The target was a Rieske 2Fe-2S domain-containing protein from Rhabdothermincola.

Target sequence: MGWTPVARSETVEPGAVVEITLDGREVVLWRGRSGVICVMDARCPHQWSPLGAEGRVDGDELVCTAHFWRFDREGCGTKVTVLGRRDPKADIRVHPSRERDGVVEVLLGTAQLEGPPQAEGGVAR

Starting nanobody, numbered sequentially along the chain: DVQLQESGGGLVQAGGSLRLSCAASGSIDRFYEIGWWRQAPGKEREFVARIFAGGKTQLADSVKGRFTISIDSAENTLALQMNRLKPEDTAVYYCFAYDGRSYWGQGTQVTVSS

Predicted structure:
Amino acid sequence: MGWTPVARSETVEPGAVVEITLDGREVVLWRGRSGVICVMDARCPHQWSPLGAEGRVDGDELVCTAHFWRFDREGCGTKVTVLGRRDPKADIRVHPSRERDGVVEVLLGTAQLEGPPQAEGGVAR
Amino acid sequence: DVQLQESGGGLVQAGGSLRLSCAASGSIDRFYEIGWWRQAPGKEREFVARIFAGGKTQLADSVKGRFTISIDSAENTLALQMNRLKPEDTAVYYCFAYDGRSYWGQGTQVTVSS
């Protein structure tokens, strides 16, 4: 069953972003308006910003406040113009997660945390 | 390739109001962030206000409740309404825009007399 208990559900309140280390991997736990738990890599793919410190929840998205990239619960990255157009950006890795009996569990598999994105991803657009 | 031009600066008595405008040569819908910074003599440039993410706004604590930022998409302009002006608001005000590259205007002087 590879599900690992990682936090009590009550520690991840709506709007909270909680950074933890799982088996040497840094991840963030958060939930938006839906109340559904989401577990992502702790580093924004744009410029490796730490989402534990720089991430903010807005609706059902996690926003990296360094350059305001947004990630939905599936990890799909976007950036929004001043008039509301959504431009696609790089995705962030999502780790399978669930809640059982007041405990957040994460399915740890072969997923690996890597270094910062390649140099071409350093252009903030 | 994008030019930003500020207007509306001037001299005003404390407690007065001014409205700054910034005209962009390209479509304003290309930007992820657009806003205002200011710089007083001998000081570092500081954030005043910005618009981002579909019209969300952020204002510096020092201007909250007194300044309002807006976009007129039909006129392709950014505006800053400044009310209840104080002598410490005296500065050159710069329009700023970001689409992956940063663009700055040349600035407009605002002087608030006591």

All structures and effects described here were predicted by computer, and no binding was measured.

The mutant I28L/A53P ranked about level with the starting design. In CDR1, leucine only grazed target V82 and L83, as isoleucine had. In CDR2, A53 had made glancing contact with target R70, V80 and T81, whereas proline rested against target F68. Binder G54 gained a backbone hydrogen bond to target V80 while binder G55 lost its bond to target V82, so the changes may have offset each other.

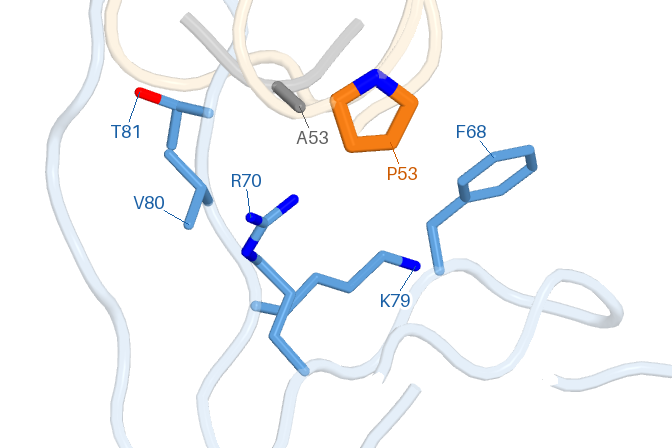
The A53P swap near target F68, R70, K79, V80 and T81, with the old side chain in gray, the new one in orange and target residues in blue. Each close-up shows one of several predicted models, with close polar atoms joined by dashes; the description keeps to bonds found in a majority of the models.

D29H, in CDR1, gave a large predicted loss. The aspartate had formed a salt bridge with target R85, hydrogen-bonded to target T81 and R85, and lain against target L83. With histidine the complex could not be placed reliably, so there were no new contacts to compare. A bulkier, mostly neutral ring is probably a poor substitute for a compact carboxylate beside an arginine.

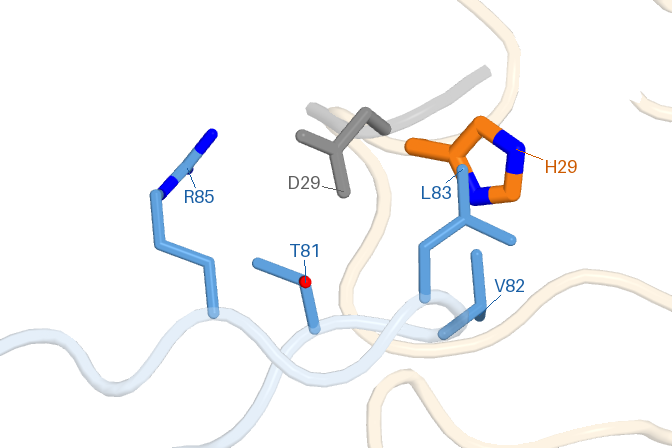
D29H overlaid on the earlier design's pose, with target T81, V82, L83 and R85.

Predicted affinity was essentially unchanged by F52W in CDR2. The phenylalanine had only brushed target V82, while the larger indole reached target F68, which binder E33 now also touched. The added contact brought no clear benefit, and the starting design remained the incumbent.

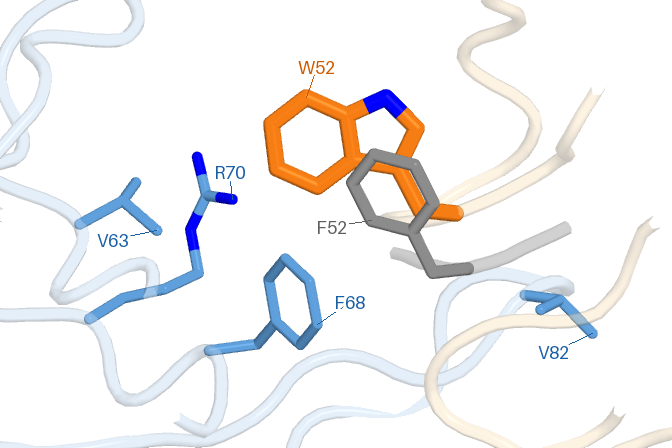
F52W with target V63, F68, R70 and V82.

The CDR3 swap D99N was computed to be neutral. Aspartate had no persistent partner on the target, and asparagine came only into slight contact with target R125. The charge at this peripheral position seemed to matter little.

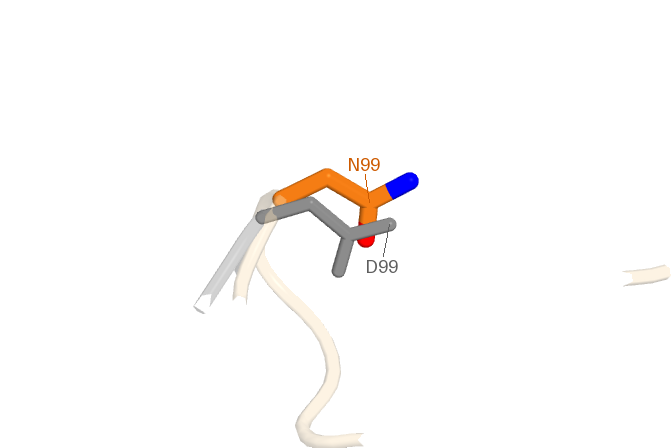
D99N, with no target residue near enough to be drawn.

With A53E in CDR2, predicted affinity increased. Where alanine had hardly reached the target, glutamate formed a salt bridge with target R70 and packed against target F68 and V80. Its length probably suited this mixed patch, letting the methylenes cover nonpolar surface while the carboxylate met the arginine. Binder Y32 also gained a hydrogen bond to target K89, although binder I34 lost contact with target V82. This mutant became the incumbent.

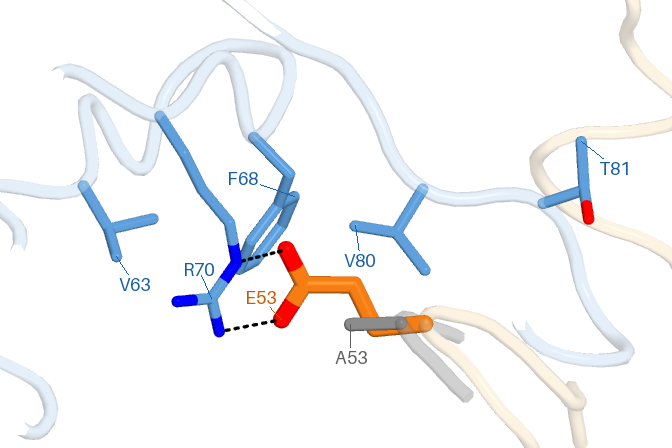
A53E with target V63, F68, R70, V80 and T81.

R30Q/I51N ranked neither better nor worse than the incumbent. Position 30 in CDR1 stayed at the fringe of target R85, and position 51 in CDR2 at the fringe of target V82. Binder G54 added a backbone hydrogen bond to target V82. Neither original side chain had been closely engaged, which may explain why both polar replacements were tolerated.

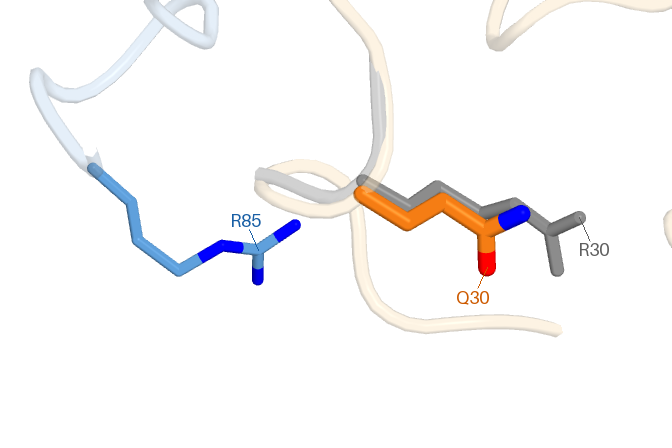
R30Q beside target R85.

E53P was disfavored by the calculation. Proline retained the contact with target F68 but gave up the packing on target V80 and the salt bridge to target R70. The hydrogen bonds from binder Y32 to target K89 and from binder G55 to target V82 also disappeared. New contacts, from binder I51 to target V82 and binder D99 to target R125, did not compensate. Together with the earlier proline mutant, this suggested that touching F68 was not enough and that the glutamate's charge and reach mattered.

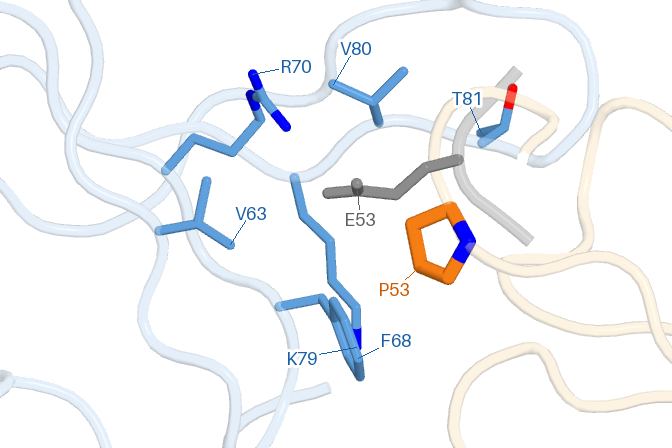
E53P with target V63, F68, R70, K79, V80 and T81.

R30G left the ranking about where it was. Arginine and glycine alike made only marginal contact with target R85, and nothing else shifted. As the whole side chain could be removed without a predicted cost, it appeared to contribute little.

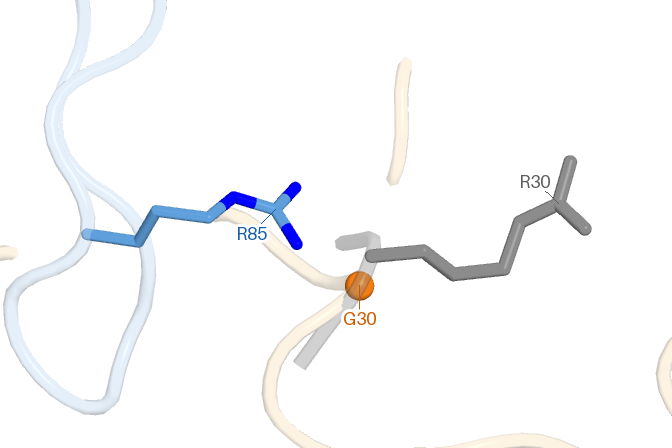
R30G beside target R85.

G54W, in CDR2, was computed to be favorable. Glycine had offered a backbone hydrogen bond to target T81. Tryptophan preserved that bond and spread over target R70, V80, G84 and R86, while binder I51 came into contact with target V82. A broad indole can lie against both aliphatic groups and arginine side chains, and it probably covered surface that glycine had left open. The new incumbent carried E53 and W54.

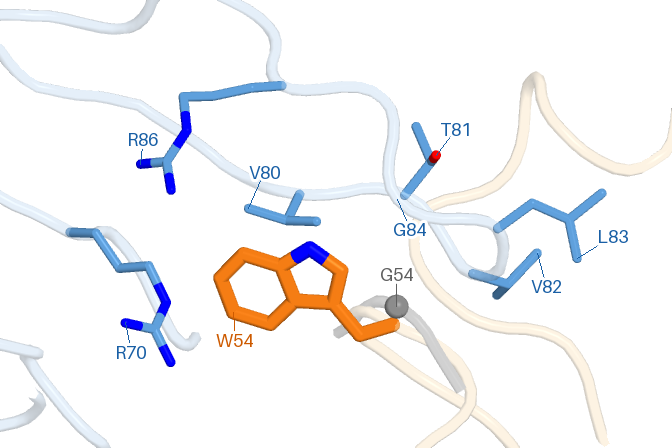
G54W with target R70, V80, T81, V82, L83, G84 and R86.

The calculation favored the CDR1 mutant I28M/R30N. Methionine packed on target L83, as isoleucine did in the incumbent, though its flexible chain may have fitted more comfortably. Asparagine made a hydrogen bond to target R85, which the arginine had only skimmed, and binder F31 began to pack against target V82. The swaps came together, so this result could not assign the gain to either. Both joined E53 and W54 in the incumbent.

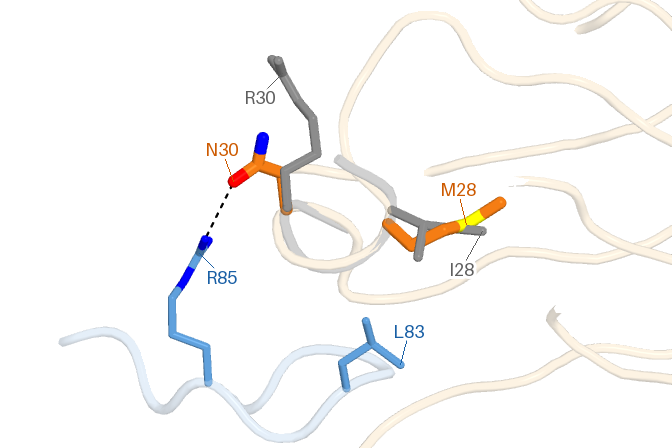
I28M/R30N with target L83 and R85.

Y32V/F52H ranked far worse. In CDR1, the tyrosine had lain across target K79, V80, T81, D87 and K89, hydrogen-bonding to the last two. Valine, short and lacking a hydroxyl, touched only target F68 and K79. At position 52, phenylalanine had by now settled on target F68, but histidine merely grazed target T81 and V82. Binder Y98 picked up F68, while the links from binder D29, N30 and E33 to target T81, R85 and R125, respectively, were lost. Removing the tyrosine was a plausible main cause, but neither swap was tested alone.

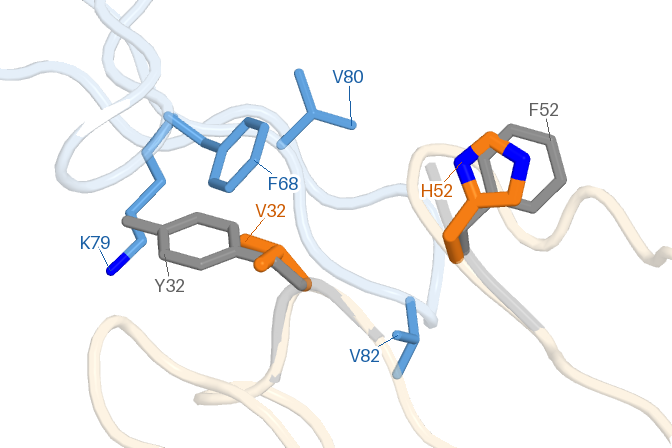
Y32V/F52H with target F68, K79, V80 and V82, the old binder overlaid on the new pose.

Predicted affinity decreased with F31L/F52Y. The swapped residues kept their partners: leucine in CDR1 held the backbone hydrogen bond and packing with target V82, and tyrosine stayed on target F68. However, binder W54 moved from target R70 and V80 to V82 and L83, binder S73 met target L83, and binder G55 lost its backbone bond to target V82. This rearrangement of CDR2 may have caused the loss, though which swap prompted it was unclear.

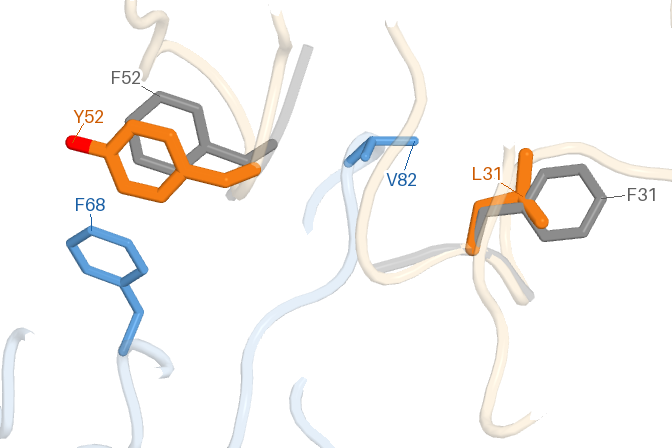
F31L/F52Y with target F68 and V82.

K56R, in CDR2, brought no appreciable predicted gain or loss. Lysine had paired with target D58 in the starting design, but in the incumbent it sat near the like charge of target R70, as did the new arginine. The salt bridge between binder E33 and target R125 disappeared without a clear penalty, suggesting that it was dispensable.

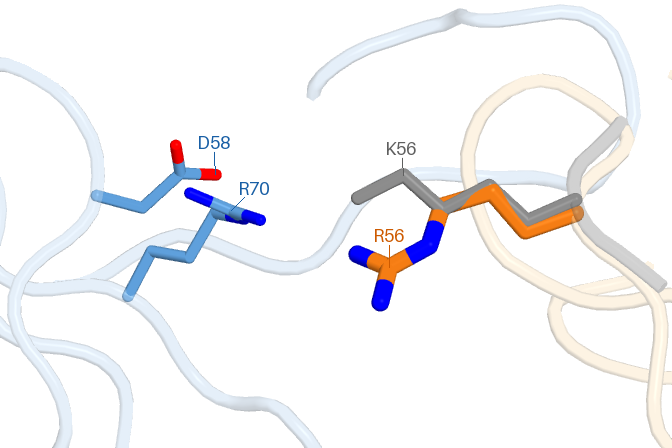
K56R with target D58 and R70.

The reversion W54G was computed to be unfavorable. The backbone bond to target T81 survived, but the indole's packing on target R70, V80 and G84 was gone. Binder E53 shifted from target V80 to F68, binder I51 left target V82, and binder E33 lost its salt bridge. This mirrored the earlier predicted gain and supported a role for the tryptophan side chain itself.

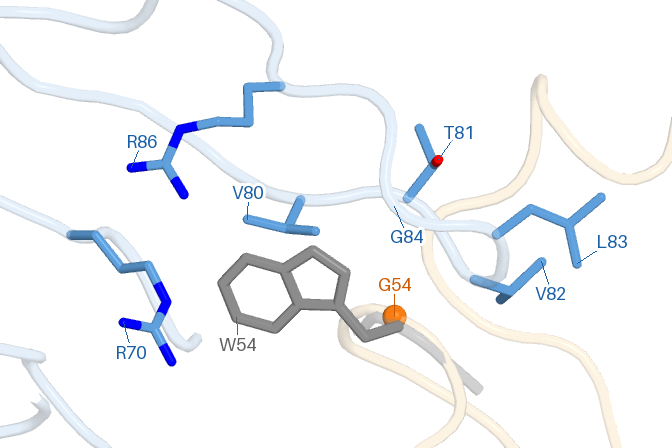
W54G with target R70, V80, T81, V82, L83, G84 and R86.

For F31I, predicted affinity decreased sharply. Phenylalanine had engaged target V82 through both packing and a backbone hydrogen bond, whereas the isoleucine mutant yielded no trustworthy arrangement of the complex. Since leucine had kept both contacts, branching next to the backbone may have been the difficulty, but no new contacts were available to check this.

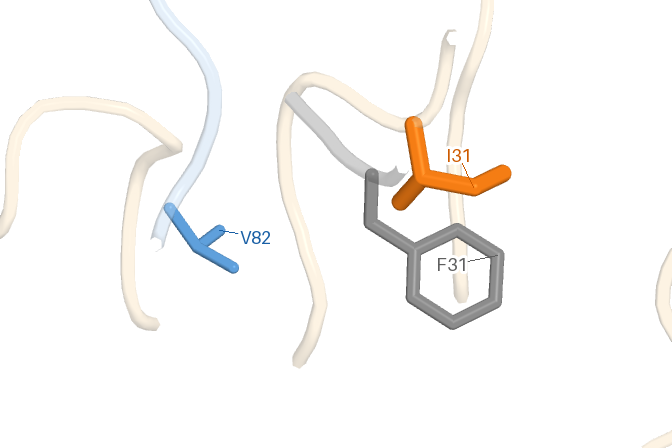
F31I overlaid on the earlier design's pose, beside target V82.

M28I/W54G was strongly disfavored by the calculation. Isoleucine lost methionine's packing on target L83 and only brushed V82. Glycine made backbone bonds to target T81 and V82 but could not replace the indole's coverage. Binder D29 also lost its backbone bond to target T81, binder F31 its packing on target V82, and binder E33 its salt bridge. The drop exceeded that for W54G alone, suggesting that M28 helped to seat CDR1, at least when the tryptophan was absent.

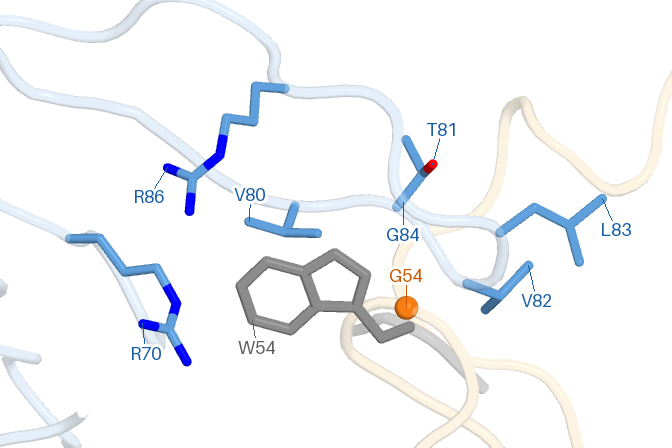
W54G in the M28I/W54G mutant, with target R70, V80, T81, V82, L83, G84 and R86.

The best design overall was I28M/R30N/A53E/G54W, which ranked far better than the start, with moderate confidence in its predicted interface.

Final sequence: DVQLQESGGGLVQAGGSLRLSCAASGSMDNFYEIGWWRQAPGKEREFVARIFEWGKTQLADSVKGRFTISIDSAENTLALQMNRLKPEDTAVYYCFAYDGRSYWGQGTQVTVSS

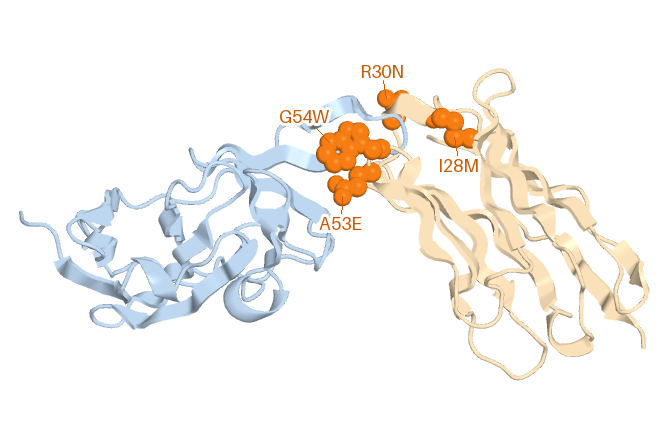
The final complex, with the target in pale blue, the binder in pale orange and side chains that differ from the start as orange spheres.

The predictions favored a binder that gripped the target stretch from K79 to K89 with CDR1 and CDR2, using backbone hydrogen bonds from positions 29, 31, 54 and 55 to target T81, V82 and R85. In CDR2, they favored an acidic side chain at 53 to pair with target R70 and a large aromatic at 54 to cover target R70, V80 and G84. In CDR1, they favored aspartate at 29 near target R85 and phenylalanine at 31 against target V82. Evidence from paired swaps also supported methionine at 28 on target L83 and tyrosine at 32 reaching target D87 and K89. Asparagine at 30 could bond to target R85, but its separate value was not established. Phenylalanine or tryptophan served about equally at 52, near target F68, and conservative swaps at 56 and 99 made little difference.

The calculation argued most strongly against histidine at 29, isoleucine at 31 and the pairs Y32V/F52H and M28I/W54G. It also disfavored F31L/F52Y, proline in place of E53 and glycine in place of W54.